# Design review: a nanobody against cysteine dioxygenase

Target, cysteine dioxygenase: MTVHTAIETPANIARLRAFVSDLADLIDQGHDEAAILAGGRVLLKNLIATDDWLPEAFARPSPERYQQYLLHCDSAERFSVVSFVWGPGQSTPVHDHTVWGLVGVLRGAELVESYVREEGALFCTGEGALHAGEVEAVSPSIGDIHRVSNGAQGVSVSIHVYGANIGAVKRATYAHDGTPKPFISGYANSHLPNLWDRSRS

Starting nanobody, numbered sequentially along the chain: QLQLVESGGGLVQAGGSLRLSCTASGSGDNMGWFRQGPGKEREFVASISGSGGFTYYVDSVKGRFTISRDNAKNTLYLQMNSLKSEDTAVYYCAAIPWDDPSGKLHWGKGTRVTVSS

The predicted pose of the binder on its target:
Amino acid sequence: MTVHTAIETPANIARLRAFVSDLADLIDQGHDEAAILAGGRVLLKNLIATDDWLPEAFARPSPERYQQYLLHCDSAERFSVVSFVWGPGQSTPVHDHTVWGLVGVLRGAELVESYVREEGALFCTGEGALHAGEVEAVSPSIGDIHRVSNGAQGVSVSIHVYGANIGAVKRATYAHDGTPKPFISGYANSHLPNLWDRSRS
Amino acid sequence: QLQLVESGGGLVQAGGSLRLSCTASGSGDNMGWFRQGPGKEREFVASISGSGGFTYYVDSVKGRFTISRDNAKNTLYLQMNSLKSEDTAVYYCAAIPWDDPSGKLHWGKGTRVTVSS
């Protein structure tokens, strides 16, 4: 009898507000990339530990392709926070980022295939699953090229943090022979969640 | 443009088996099978990673259907065993191109499977 799907609580947007504030403070301290990733991993892991704050509008799948919803972009574009939503069978192309990133799974799972580009060709360096509550990092210095697939039969959602306004970054997808193709991802949404109405939290 | 051509559909009695094939013009794509039954929305059936190392199935077919691929032939397969009348549908091959920035699923024209009781 217990396929009761709803917890009737309002989205706890204060968790996202605290995350973006804490990350901005971390970045303000002038740390190098390794320190930002180490601190950011802890912050993101805390954010994704509870799945009660992401408004439904930013978790909605599309049958046509995976979705990228901008949740917050720093006013100086030092970082952006994006929800990624995969329907069944969906995946990204093989692509890079050119900036640091953190990926944390909020619900479901992701399959991650990692690549390096050597002498113009692509080589797979690993495959693995990332489950709810887990965080991984990317960057040009630690590994930048990957393909991400829905690792569950249902909808998966992950929270990504990048060291730029990632939807506007000029980057690349890569053919099997390593040939780059221009890639600018954009975002699926035209409205952001209101993080700053403290009258509600 | 990526092209996907399905084959292997037909009429089969309940409890029987069919094997669907899909030949792709690209290689290394993540691929899958979807189906659309009479009066229903298109639904996910199974998917397989580009390497073939990871497979996923909707619960209603798990244990009865097996997805596989032959990357030397750029061909995707769906082995359907213990077929039920509920499996009657048009089956569509789908792929996510390796490097297509749009990230859109691409679809074949479909192959009809009819399971008679």
């Amino acid at each position: 009898m217990t396929v009761h799907t709803a917890i009737e609580t309002p989205a706890n947007i204060a968790r996202l507000r605290a995350f973006v504030s804490d990350l901005a403070d971390l970045i303000d301290q002038g740390h190098d990339e390794a320190a930002i990733l180490a601190g950011g991993r802890v912050l993101l892991k805390n954010l994704i530990a509870t799945d009660d704050w992401l408004p439904e509008a930013f978790a909605r799948p599309s049958p046509e392709r995976y979705q990228q919803y901008l949740l917050h972009c720093d006013s100086a574009e030092r970082f952006s926070v994006v929800s990624f939503v995969w329907g069944p069978g969906q995946s990204t192309p093989v692509h890079d980022h050119t900036v640091w990133g953190l990926v944390g799974v909020l619900r479901g799972a992701e399959l991650v295939e990692s690549y390096v580009r050597e002498e113009g060709a692509l080589f797979c360096t690993g495959e693995g699953a990332l489950h709810a509550g887990e965080v991984e990092a990317v960057s040009p210095s630690i590994g930048d090229i990957h393909r991400v697939s829905n690792g569950a039969q249902g909808v998966s959602v992950s929270i990504h943090v990048y060291g730029a306004n990632i939807g506007a970054v000029k980057r690349a997808t890569y053919a099997h022979d390593g040939t780059p193709k221009p890639f600018i991802s954009g975002y699926a949404n035209s409205h952001l969640p209101n993080l700053w109405d403290r009258s509600r939290s | 443009q990526l092209q996907l051509v399905e084959s292997g559909g037909g009429l089969v009695q309940a409890g029987g088996s069919l094997r669907l094939s899909c030949t792709a013009s690209g290689s290394g794509d993540n691929m899958g099978w979807f189906r659309q039954g009479p009066g229903k929305e298109r639904e996910f059936v199974a998917s397989i990673s580009g390497s073939g190392g990871f497979t996923y199935y909707v619960d209603s077919v798990k244990g009865r259907f097996t997805i596989s691929r032959d990357n030397a032939k750029n061909t995707l397969y769906l082995q359907m065993n213990s077929l039920k009348s509920e499996d009657t549908a048009v089956y569509y091959c789908a792929a996510i191109p390796w490097d297509d920035p749009s990230g859109k699923l691409h679809w074949g024209k479909g192959t009809r499977v009819t399971v008679s009781s």

The structures and binding outcomes described here were predicted by a model rather than measured.

## 1. P101L

The binder change P101L was predicted to destabilize the complex severely. Proline had rested against target T173, K181 and F183, whereas the leucine mutant could not be placed reliably on the target. The proline ring may have supplied both a compact contact surface and a constraint on the loop's shape.

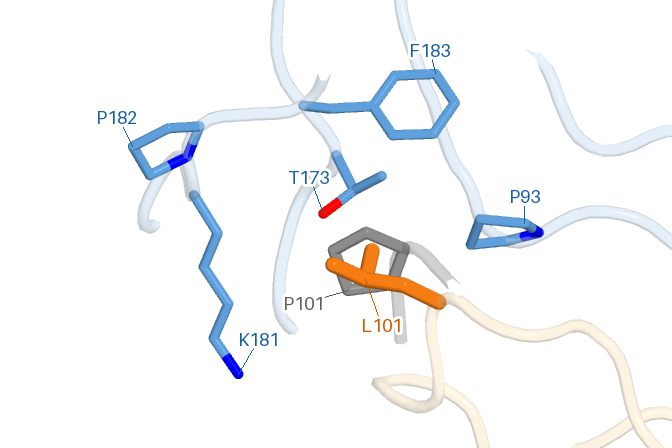
P101L beside target T173, K181 and F183, with the old side chain gray, the new one orange and target residues blue. In every panel, a dashed line is a polar contact in that particular model; some don't hold up in repeat predictions, and the text doesn't count them.

## 2. P101D

Aspartate at the same position, P101D, also brought a large predicted destabilization. No dependable binding mode replaced proline's fit against target T173, K181 and F183. Since a charged and a hydrophobic replacement fared alike, losing proline was the likely common cause. The starting design remained the incumbent.

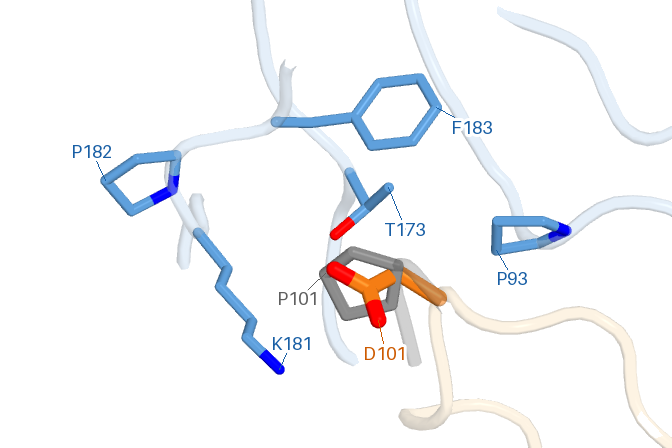
P101D with target T173, K181 and F183.

## 3. N30P

N30P was predicted to stabilize the complex, and this mutant became the incumbent. Asparagine had hydrogen-bonded to target S91 and S149. Proline instead lay against target S91 and R147, while binder F44 gained contact with target Q153. Close packing and a stiffer backbone may have outweighed the lost hydrogen bonds.

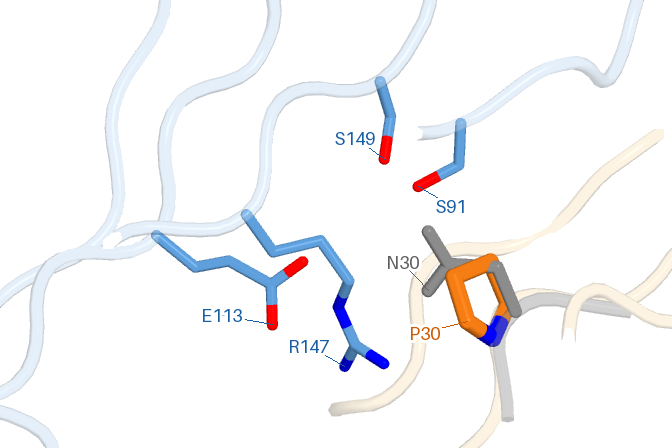
N30P among target S91, R147 and S149.

## 4. S47T

S47T was strongly destabilizing in the prediction and was dropped. Serine and threonine both only grazed target G89, so the contacts did not explain why one added methyl group cost so much.

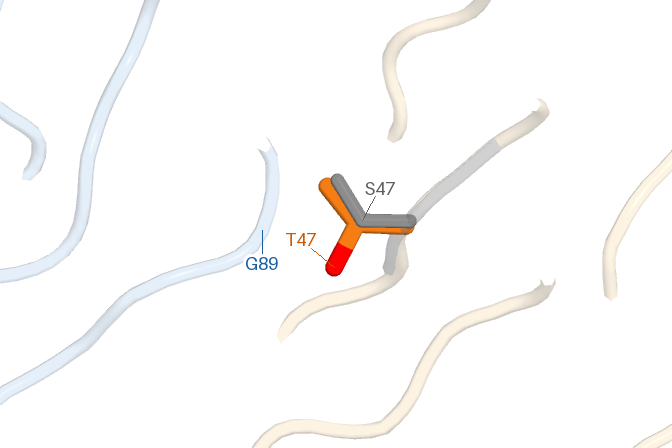
S47T next to target G89.

## 5. P101V

With P101V, the modelled complex was greatly destabilized, and proline stayed. Valine preserved the contacts with target T173 and F183 but lost the one with K181. A small hydrophobic side chain could therefore cover part of the same surface, though probably without holding the backbone as proline did.

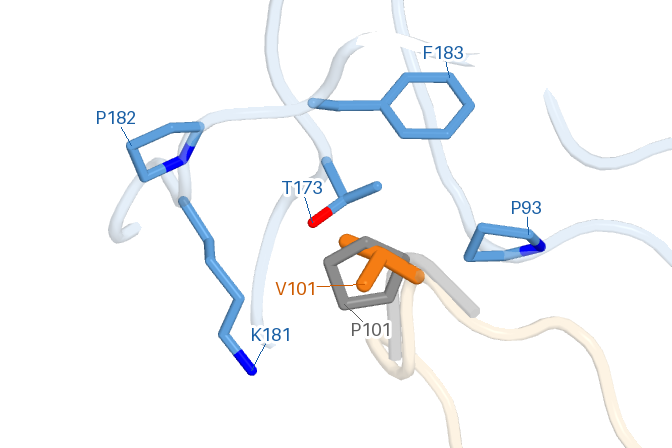
P101V alongside target T173, K181 and F183.

## 6. I96T

The model predicted that I96T would stabilize the complex, so it joined N30P in the incumbent. Threonine sat against target S91 as isoleucine had, and binder P101 lost its contact with target F183. A smaller, polar side chain may suit the neighboring serine better, but no new hydrogen bond appeared to account for the gain.

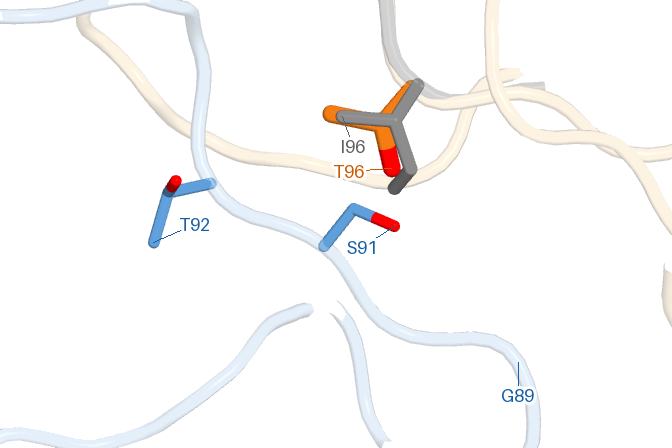
I96T with target G89, S91 and T92.

## 7. K104E

The charge reversal K104E left predicted stability about the same and was not adopted. Glutamate lay along target R65 just as lysine had, and binder F44 picked up target G89. No salt bridge formed with the arginine, suggesting that this contact relied more on the side chain's carbon stem than on its charge.

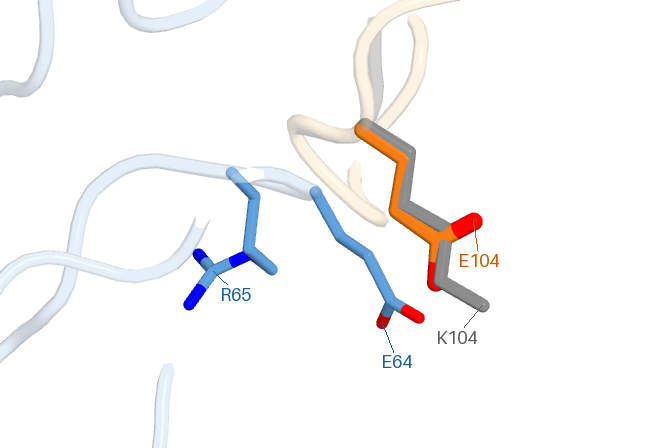
K104E near target E64 and R65.

## 8. S102M

S102M was predicted to destabilize the complex substantially and was set aside. The backbone hydrogen bond to target R65 survived, and methionine added packing against that residue. However, target T173 lost both its backbone hydrogen bond with binder D99 and its contact with binder P101. Accommodating the longer side chain may have shifted the adjoining loop.

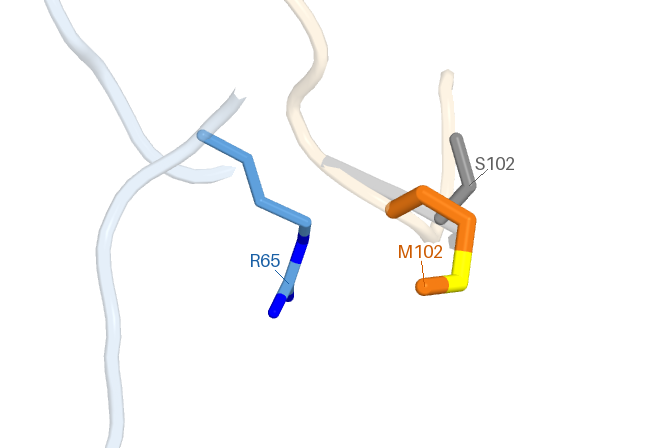
S102M beside target R65.

## 9. P101I

P101I destabilized the predicted complex, leaving the incumbent in place. Proline had touched target T173 and K181 in this background, whereas isoleucine touched T173 and F183. Binder S49 gained a hydrogen bond to target E127 and binder K104 a salt bridge to target E64, while binder Y56 lost target A152. The new polar contacts apparently could not make up for removing proline.

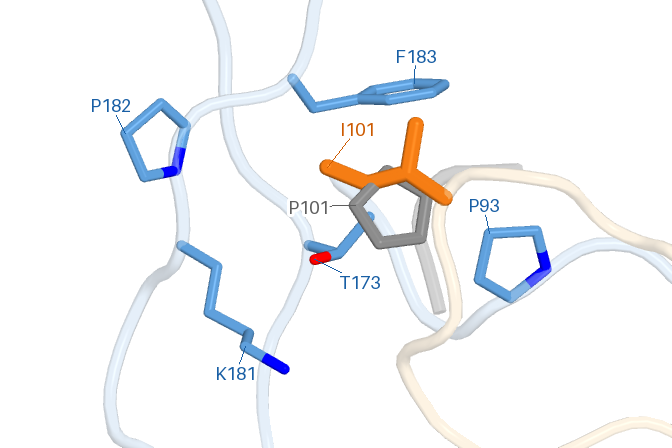
P101I among target T173, K181 and F183.

## 10. S102R

A large predicted destabilization followed S102R, which was discarded. Arginine kept the backbone hydrogen bond to target R65, and binder P101 regained target F183, so the contacts offered no clear cause. Repulsion between the arginines was possible, but the similar result with neutral methionine pointed toward a shared problem of size.

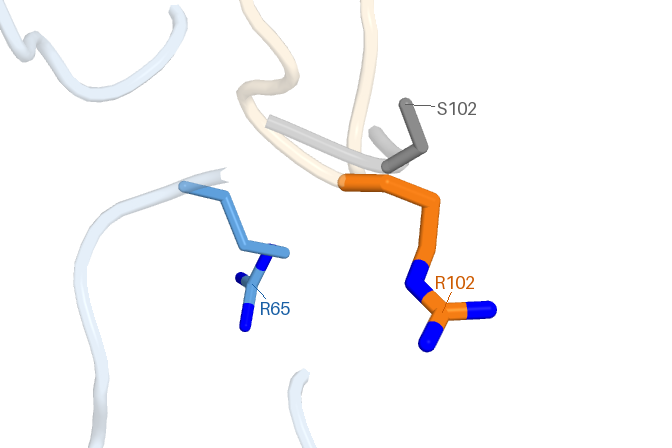
S102R next to target R65.

## 11. G103M

G103M was predicted to destabilize the complex sharply, and glycine was retained. Glycine had made only glancing contact with target E64, R65, Y66, S91 and P93. Methionine pressed against target R65, Y66, P93, F183 and S185, while binder P101 lost target T173. Despite the added packing, the loop may have needed glycine's small size or its unusual backbone freedom.

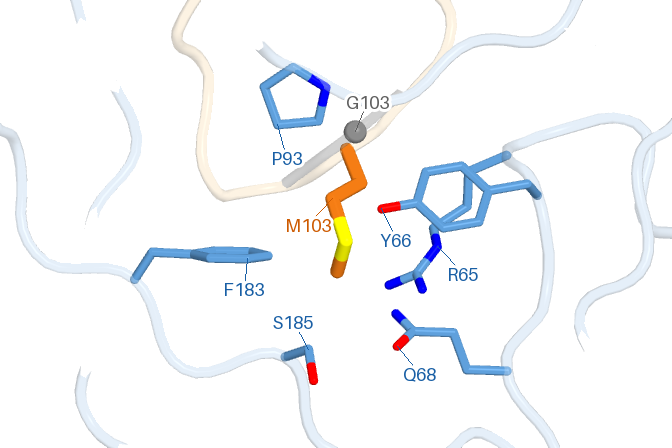
G103M among target R65, Y66, P93, F183 and S185.

## 12. D99L

The prediction for D99L was a heavily destabilized complex, so the incumbent stood. Aspartate had formed a salt bridge with target K181, made a backbone hydrogen bond to T173 and touched A175. Leucine kept only the last of these. Binder W98 also lost its backbone pairing with target V94 and binder Y56 lost target A152, although binder F54 gained target G128. The charge pair probably helped seat this whole stretch of loop.

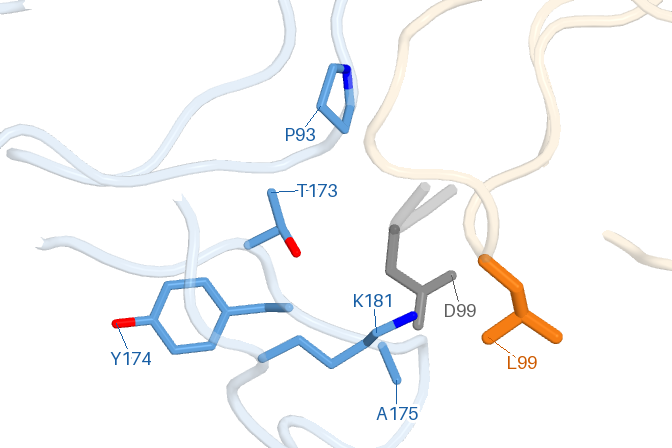
D99L with target T173, A175 and K181.

## 13. S27T

S27T made no appreciable difference to predicted stability and was not carried forward. Serine had only brushed target H176, whereas threonine packed against it and made a backbone hydrogen bond to it. Binder P101 also recovered target F183. These additions seemed to be worth little overall.

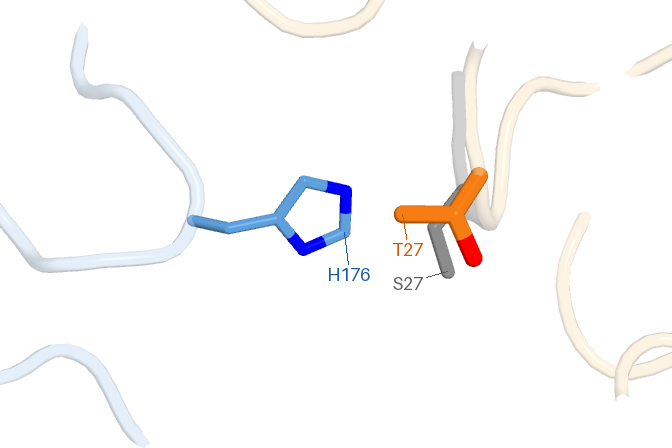
S27T beside target H176.

## 14. W98F

W98F was predicted to be roughly neutral, and tryptophan stayed. Phenylalanine preserved the backbone pairing with target V94 and the packing against V94, Y115, L122, A175 and H176. It lost target R147 and replaced the hydrogen bond to the Y174 backbone with packing on that residue.

Elsewhere, binder D29 gained a salt bridge to target R147, binder T96 gained hydrogen bonds to target S91 and R147, and binder P30 lost target S91. Either aromatic ring appeared to suit this largely hydrophobic pocket, though the new polar contacts may have concealed some cost.

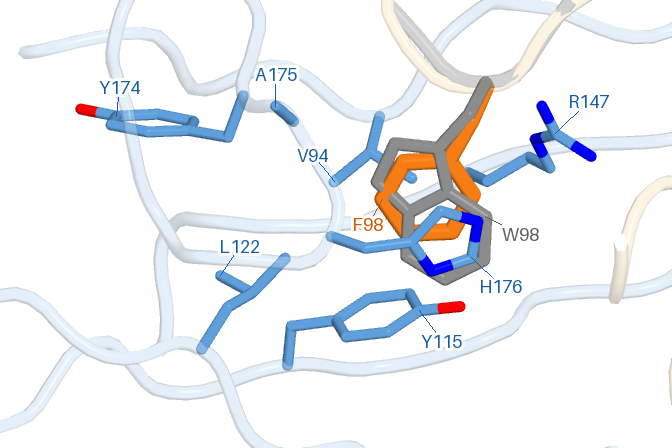
W98F among target V94, Y115, L122, R147, Y174, A175 and H176.

## 15. P97D

P97D was predicted to destabilize the complex and was rejected. Proline had lightly touched target P93, and aspartate found no lasting partner. Nearby, binder T96 lost target S91, and binder W98 and D99 lost their backbone hydrogen bonds to target V94 and T173. New contacts from binder D29, F34 and F54 did not compensate. This proline's main contribution was probably to position its neighbors.

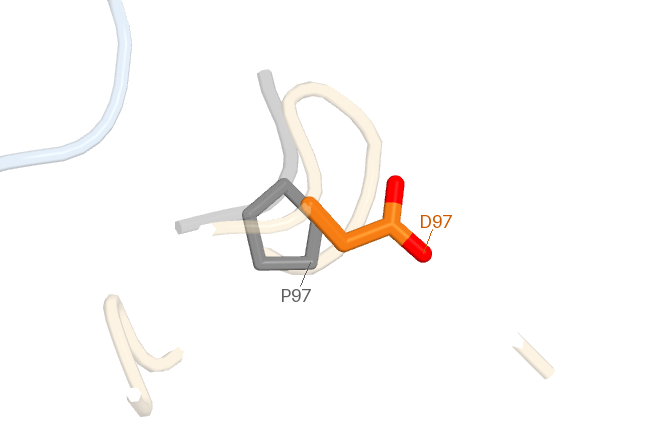
P97D, with no target residue close enough to be drawn.

## 16. D29Y

D29Y stabilized the modelled complex and entered the incumbent. Tyrosine, like aspartate, only skimmed target R147. Binder F44 gained packing against target G89, binder D99 against T173 and binder P101 against F183. Meanwhile, binder W98 lost its hydrogen bond to target Y174, and binder P101 lost target T173. The benefit may have been indirect, as the contact at position 29 did not explain it.

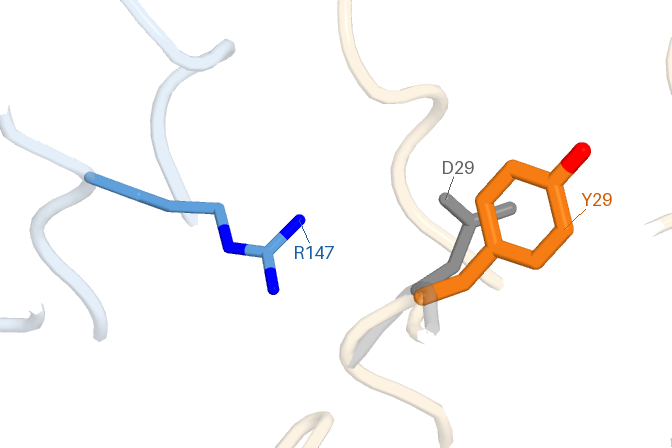
D29Y near target R147.

## 17. P30N

The reversion P30N was predicted to destabilize the complex severely, so proline remained. It had rested on target S91 and R147, but with asparagine the model found no reliable placement. Because asparagine had been compatible with a bound pose in the starting design, its effect apparently depended on binder Y29, T96 or both.

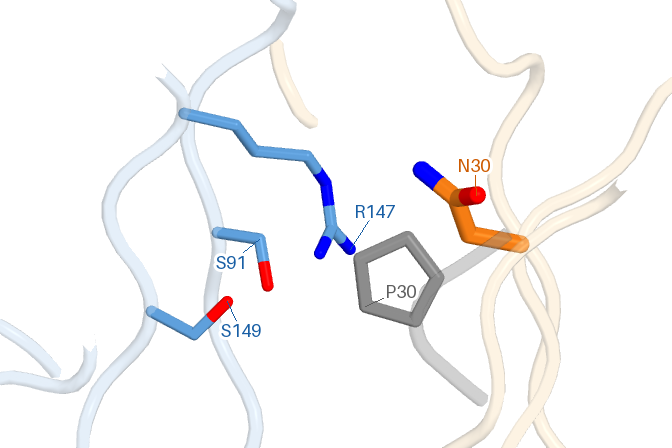
P30N with target S91, R147 and S149.

## The final design

The best design carried D29Y, N30P and I96T, which together were predicted to stabilize the complex greatly relative to the start.

Final sequence: QLQLVESGGGLVQAGGSLRLSCTASGSGYPMGWFRQGPGKEREFVASISGSGGFTYYVDSVKGRFTISRDNAKNTLYLQMNSLKSEDTAVYYCAATPWDDPSGKLHWGKGTRVTVSS

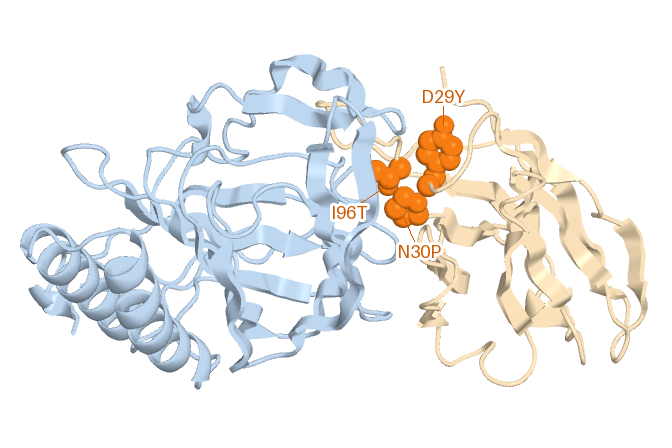
The final complex, with the target pale blue, the binder pale orange and the side chains changed by D29Y, N30P and I96T as orange spheres.

## What this target wants from a binder

The predictions favored a precisely shaped binder loop from positions 96 to 105. It worked best with an aromatic residue at 98, tryptophan or phenylalanine, against target V94, Y115 and L122, and aspartate at 99 paired with target K181. Proline was preferred at 97 and 101, serine at 102 and glycine at 103. These residues probably helped align the loop's backbone hydrogen bonds to target V94, T173, R65 and E64.

Around target S91 and R147, the model favored binder proline at 30, the small polar threonine at 96 and tyrosine over aspartate at 29. Binder F44, F54 and Y56 supplied further aromatic packing, and binder S51 and D59 hydrogen-bonded to target E127 and Q153, but none of those positions was varied. S27T and K104E were tolerated without benefit.

The predictions argued against replacing the binder's interface prolines, putting long side chains at 102 or 103, exchanging the charge at 99 for a hydrophobic group, or introducing threonine at 47. Extra contacts alone were a poor guide to predicted stability, especially when neighboring residues lost theirs.